Side chains at the interface of a minibinder and a MarR family regulator

The starting design is a 69-residue minibinder that lays its second and third helices against a helical surface of its target, a MarR family transcriptional regulator from Micrococcaceae.

Target sequence: MTASDYQQLVVLLQEFSQATDRYVESTGAQFGTHRTDMNALSIIMKYQQRGALPSPKDLSHELQLSSPATTAMLDRLARLGMIERLRSDQDRRVIRISPTDKARLKGRQMFMPLGMKMMEVIGTYNDQELQIVTRFMNDAIAGVDAARQEAVTQSPANPSNPPAGTSINR

Starting design: DDPADIVNKAPPTPEGVKTIFNTVKKLIKELEAGGYSEEEYEARYEMIMDLMDVLMQKGFAAQAREAQQ

The two are predicted to dock like this:
């Protein structure tokens, strides 16, 4: 592997992160939604496609947000009519986040154009090429997560400090 | 013939998911080529979104079946 290949891949990972950030910012302005709220909607829709509903803790973990920031985000989404909290009768601290019909429609409008373009891009590659790309992307995600974990364990106040190794895409 | 019928009949297997993917990709290309009334454009856009949901759901189901092998 040459230094050119390393440099190109590092730059491309950064550029991809920046491209997705620009998409989220443009789409967020259209829907009047904070960037964090748009990321949360994306994750909630992903759970729904798998037949599941996330908890606030799931969202806090996925988004790398503190508990208060997660609560503030969920309060905003609820006020916008995008989510509702489903509480257990047995233990009212057990909460699941369910998207509303309004959220599903807006989620489609917000994320489907990106999905459609990505299908076109992915469709230009053969199965062997896609297996290699898939492996690389999984390894890269794991590498970013590992770097973030190492930064957290080096923090003097692990529970009180925000993660130092936040992902490229925030 | 009917894209929705093709997608709904496709099994939740790697081969079925590939069939769905190719069907939706073709519909996207047709929509981008244009020539539709505003009403027909919106109807086709909505159908594509519905079929992309089926693609994701059957893709997850296919992954679950592979994991059980």

On binder helix 2, Phe21, Val24 and Ile28 gather around target Met119, while Lys18 pairs with target Asp127. On helix 3, Met52 and Leu55 also meet that methionine, the acidic Glu46, Asp50 and Asp53 pair with target Arg108, and Phe60 rests against target Gln49 and Arg50.

All structures and outcomes here are computed, not measured, with each effect judged by comparing modelled interfaces. Each round makes one substitution in the incumbent, the best design so far.

Consider D50W. Does it raise, lower or preserve binding? Prediction: It lowers it sharply. Asp50 forms a salt bridge with target Arg108, whereas the tryptophan variant cannot be placed reliably on the target. A bulky ring may fit poorly among these charged residues.

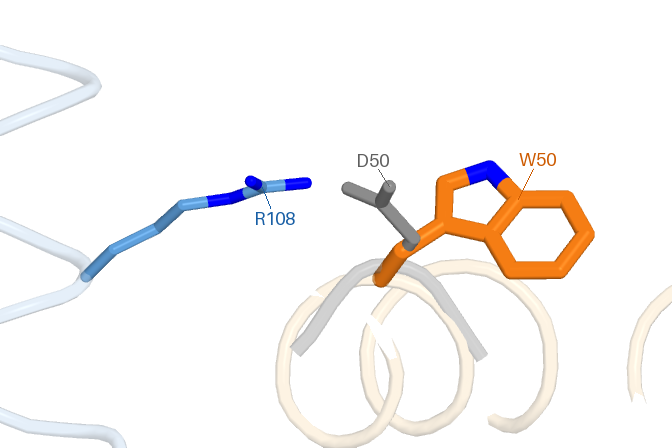
D50W overlaid on the incumbent's pose near target Arg108, with the old side chain gray, the new one orange and the target blue. Throughout, dashed lines are the polar contacts of just the one model drawn; the text follows the consensus of the predictions, so the two can differ.

What does E32K do to target engagement? Prediction: Probably very little, and the incumbent stays. Glu32, on helix 2, sits near the like-charged target Glu120. Lysine makes a salt bridge there but also approaches the positive target Lys117, so attraction and repulsion may cancel.

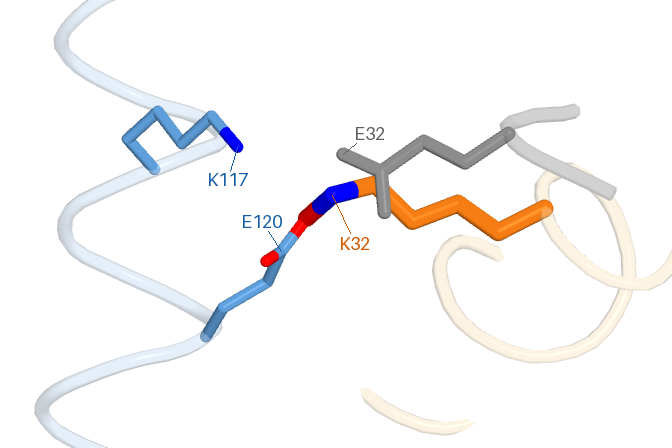
E32K beside target Lys117 and Glu120.

Does F21M improve binding, or is it a liability? Prediction: It is a serious liability. Phe21 lies against target Met119, Ile122 and Gly123, and with methionine no dependable binding arrangement emerges. A flexible chain, though hydrophobic, probably cannot replace a broad, rigid ring.

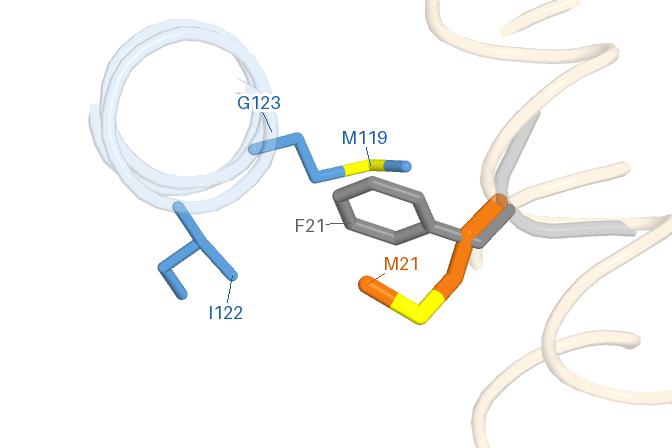
F21M overlaid on the incumbent's pose, with target Met119, Ile122 and Gly123.

Is F21H good or bad for binding? Prediction: Bad, with a steep drop. Histidine keeps a ring, yet the binder's placement becomes uncertain. Its smaller, more polar ring may be ill suited to the nonpolar patch that Phe21 covers.

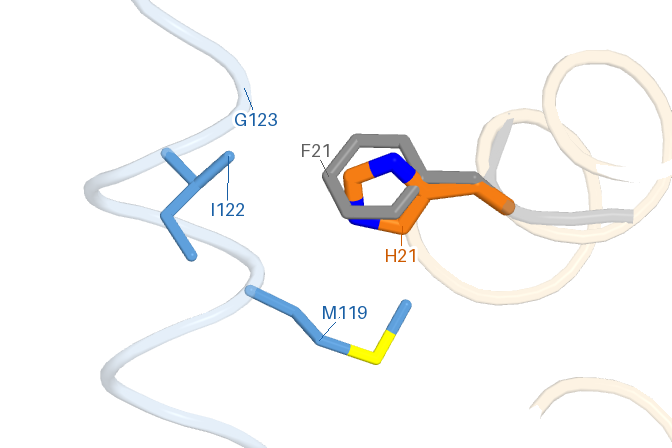
F21H overlaid on the incumbent's pose, with target Met119, Ile122 and Gly123.

Does D50F impair binding? Prediction: Yes, severely. As with tryptophan, replacing the aspartate beside target Arg108 leaves no trustworthy pose, which suggests that this position rejects large aromatic groups.

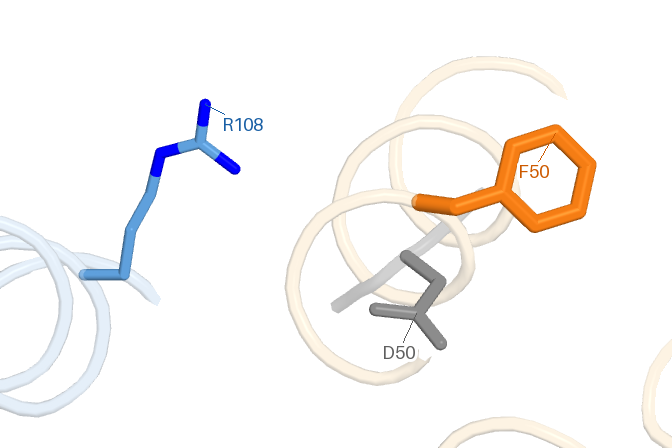
D50F beside target Arg108.

Consider L55F. Does binding rise, fall or hold? Prediction: It rises, and this variant becomes the incumbent. Leucine and phenylalanine both contact target Met119, so no new partner explains the gain. The ring may cover the methionine more fully, and aromatic groups often sit favorably against sulfur.

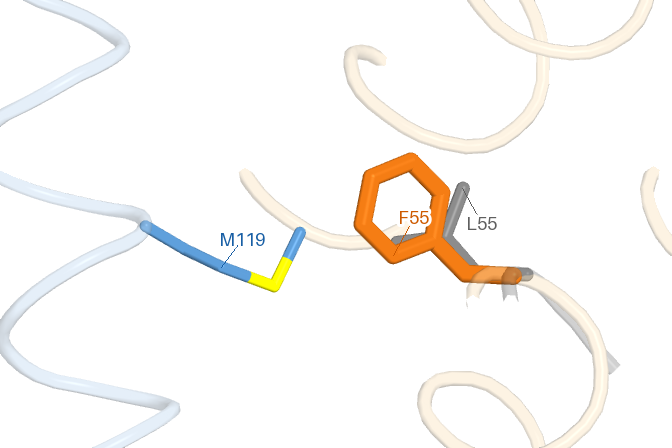
L55F beside target Met119.

What follows from F21L for target engagement? Prediction: Probably much weaker engagement. The ring's contacts with target Met119, Ile122 and Gly123 give way to an unsettled pose. Leucine is strongly nonpolar, so shape and reach seem to matter here too.

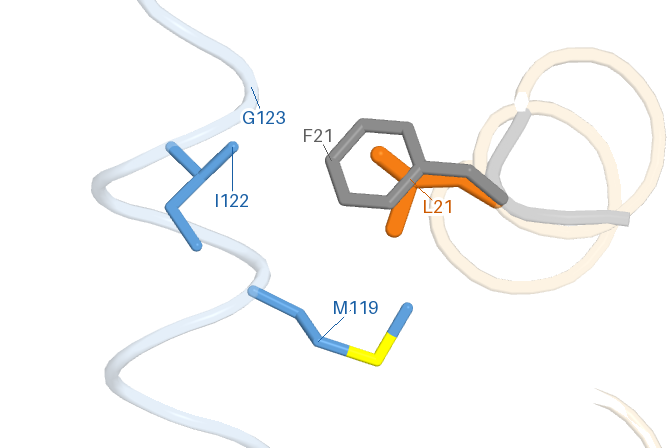
F21L overlaid on the incumbent's pose, with target Met119, Ile122 and Gly123.

Is F21I an improvement or a liability? Prediction: A major liability. Again the binder finds no reliable seat. Isoleucine branches close to the backbone and probably cannot span the surface beneath Phe21.

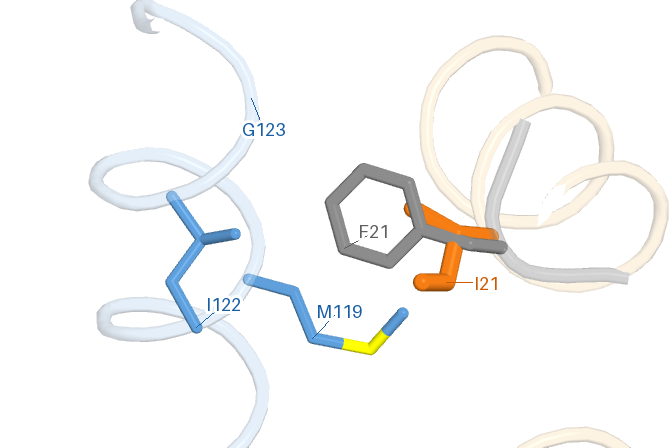
F21I overlaid on the incumbent's pose, with target Met119, Ile122 and Gly123.

Does I28V help or hurt binding? Prediction: It hurts. Ile28 touches target Met116, Met119 and Glu120. Valine, one carbon smaller, no longer reaches Met119, and binder Lys25 also slips from target Gly123. Thinner packing around the methionine is a likely cause.

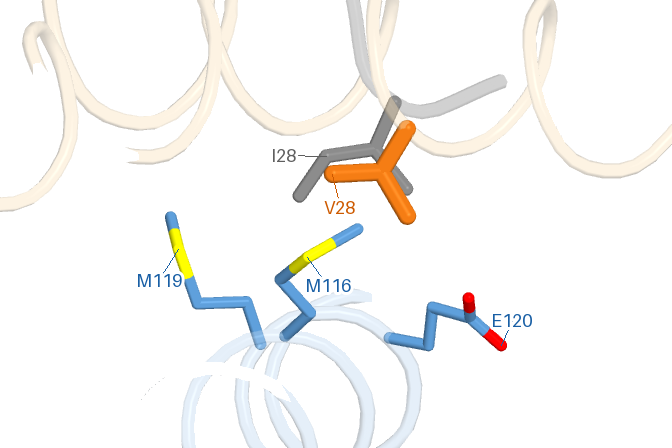
I28V beside target Met116, Met119 and Glu120.

Does F55Y impair binding? Prediction: Yes, greatly. Phe55 rests on target Met119, whereas tyrosine holds no lasting contact with the target. Its added hydroxyl may be costly to bury without a hydrogen-bond partner.

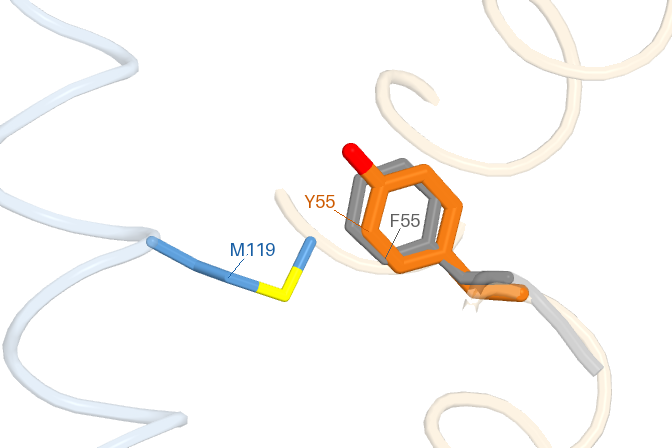
F55Y beside target Met119.

Consider F60L. Does it strengthen, weaken or preserve binding? Prediction: It weakens it. Phe60 spans target Gln49 and Arg50, but leucine keeps only the glutamine, and binder Lys25 loses its contact with target Gly123. A flat ring may lie better along these long polar side chains.

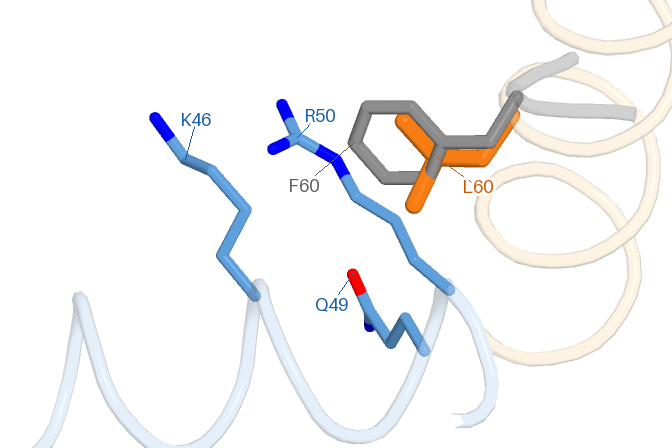
F60L beside target Lys46, Gln49 and Arg50.

How does F21Y affect target engagement? Prediction: It probably weakens it greatly. Tyrosine stays against target Met119 and Gly123 and hydrogen bonds to their backbone, but gives up target Ile122, while binder Lys25 leaves Gly123. Accommodating the hydroxyl may shift the ring, at a cost the new bonds do not repay.

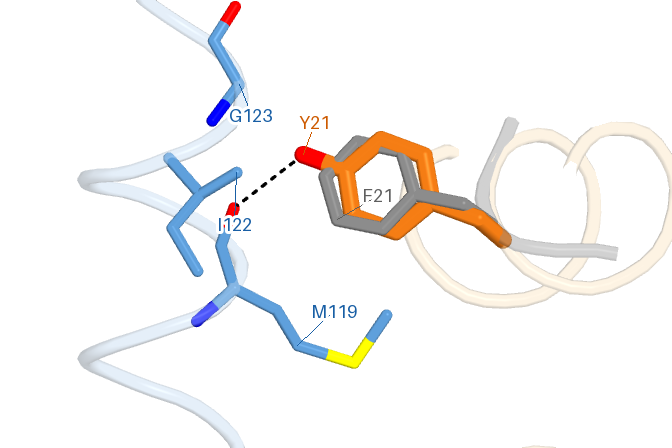
F21Y beside target Met119, Ile122 and Gly123.

Does D50E improve binding, or is it a liability? Prediction: Neither, so Asp50 stays. Glutamate loses the salt bridge to target Arg108 and finds no stable partner. Binder Tyr45 and Ile48 gain contact with target Met112, while Ile48 and Met52 leave target Met116 and Lys25 leaves target Gly123. Either these shifts compensate, or this particular salt bridge matters little.

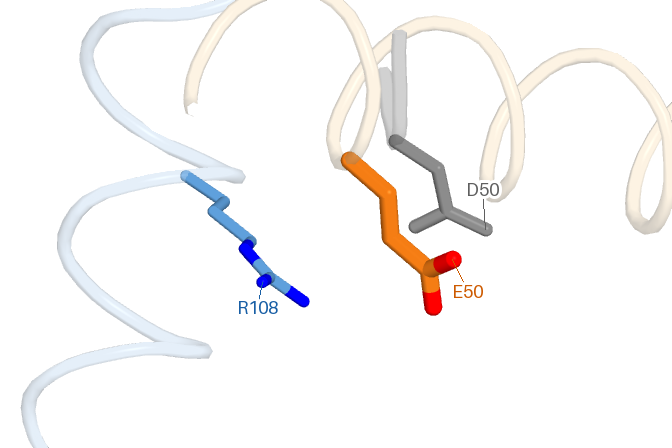
D50E beside target Arg108.

Is F60D good or bad for binding? Prediction: Bad, as binding drops. Aspartate keeps neither of the ring's contacts with target Gln49 and Arg50. Although its charge complements arginine, it may be too short to reach.

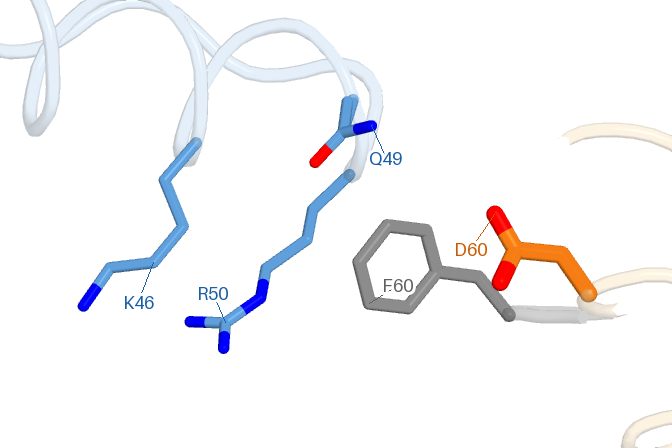
F60D beside target Lys46, Gln49 and Arg50.

Does F60I impair binding? Prediction: Yes, it does. Isoleucine loses target Arg50 and only grazes target Gln49. As with leucine, hydrophobicity apparently cannot make up for the reach of the ring.

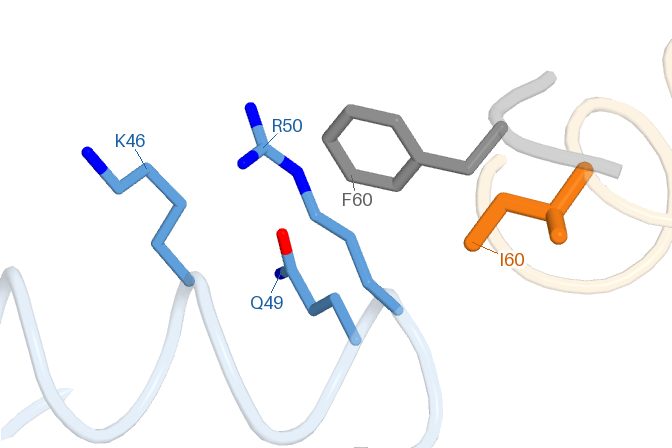
F60I beside target Lys46, Gln49 and Arg50.

Consider K18A. Does it raise, lower or preserve binding? Prediction: It lowers it. Lys18 forms a salt bridge with target Asp127, while the short, uncharged alanine makes no consistent contact. The charge pair probably helps secure this end of helix 2.

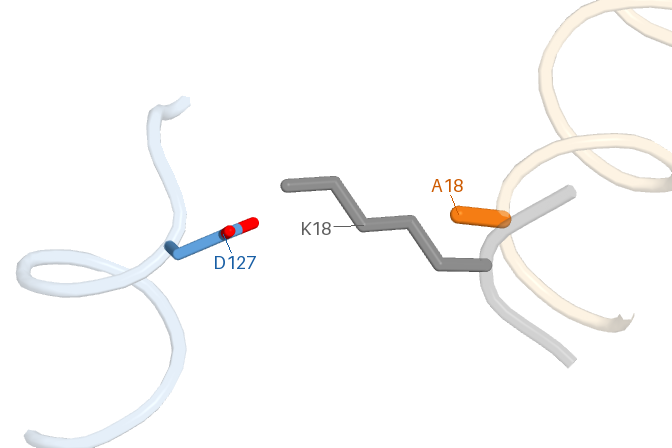
K18A beside target Asp127.

What does M49D do to target engagement? Prediction: It probably strengthens it, and the substitution joins L55F in the incumbent. Like Met49 on binder helix 3, aspartate lies against target Arg108 and Met112, but it adds a salt bridge to the arginine as binder Asp50 and Asp53 lose theirs. Asp53 now hydrogen bonds to target Gln49, and binder Tyr45 and Ile48 meet target Met112, with Ile48 leaving target Met116. The gain may come from a better placed charge, the wider rearrangement or both.

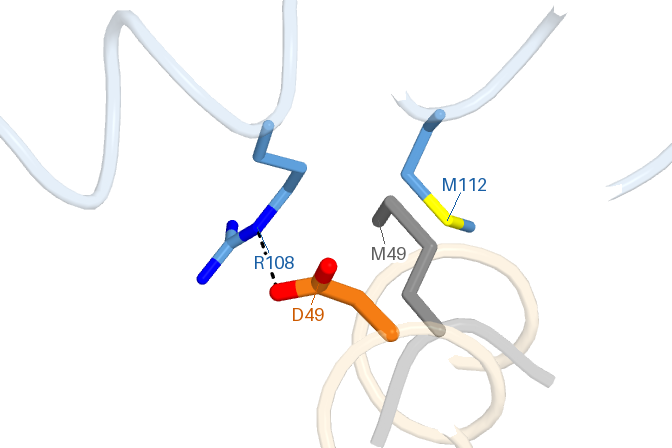
M49D beside target Arg108 and Met112.

Is Q57L an improvement or a liability? Prediction: A severe liability. In the incumbent, Gln57 on helix 3 sits against target Gln49. Leucine hardly reaches that residue, and the hydrogen bond to it from binder Asp53 disappears. Glutamine may support a polar cluster that leucine disturbs.

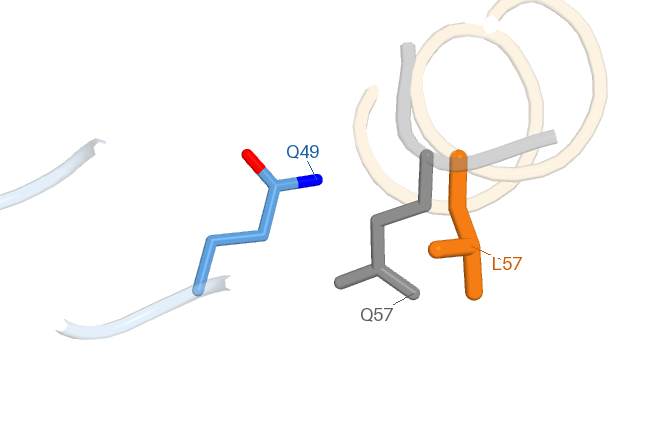
Q57L beside target Gln49.

Does K25L help or hurt binding? Prediction: It helps, giving a new incumbent. Lys25, which hydrogen bonds to the backbone of target Gly123 in the starting design, by now only brushes it. Leucine settles against target Glu120 instead, probably using the nonpolar stem of that acidic side chain.

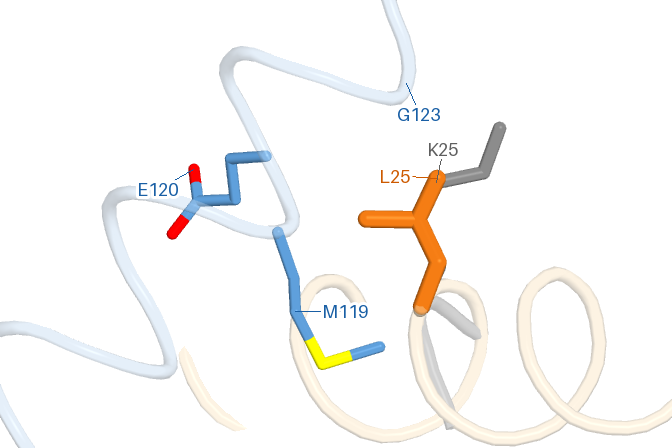
K25L beside target Met119, Glu120 and Gly123.

The best design overall is K25L+M49D+L55F. It is predicted to bind far better than the starting design, and its interface is modelled with confidence.

Final design: DDPADIVNKAPPTPEGVKTIFNTVLKLIKELEAGGYSEEEYEARYEMIDDLMDVFMQKGFAAQAREAQQ

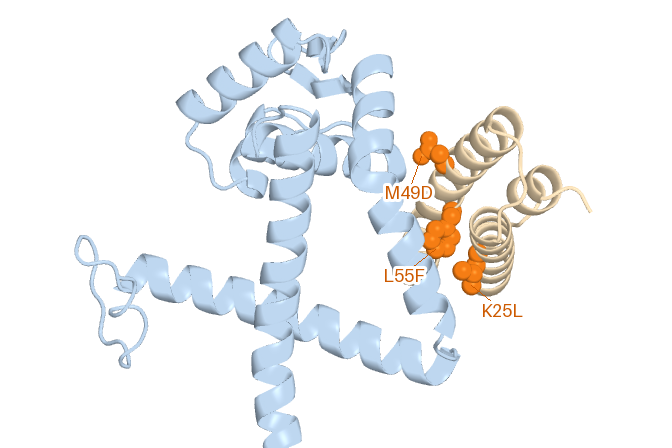
The whole final complex, with the target pale blue, the binder pale orange and the side chains of K25L+M49D+L55F as orange spheres.

The predictions favor close hydrophobic packing around target Met119, supplied by binder Phe21, Val24, Ile28, Met52 and Phe55, with Leu25 alongside on target Glu120. Position 21 prefers phenylalanine to every alternative tried, position 55 prefers it to leucine, and position 28 benefits from the length of isoleucine. Around this core, the favored binder has a positive charge at 18 for target Asp127, an aspartate at 49 for target Arg108, a glutamine at 57 against target Gln49, and an aromatic ring at 60 across target Gln49 and Arg50.

The same predictions argue against tyrosine at binder positions 21 and 55, bulky aromatics at 50, leucine at 57, and smaller side chains at 18, 21, 28 and 60.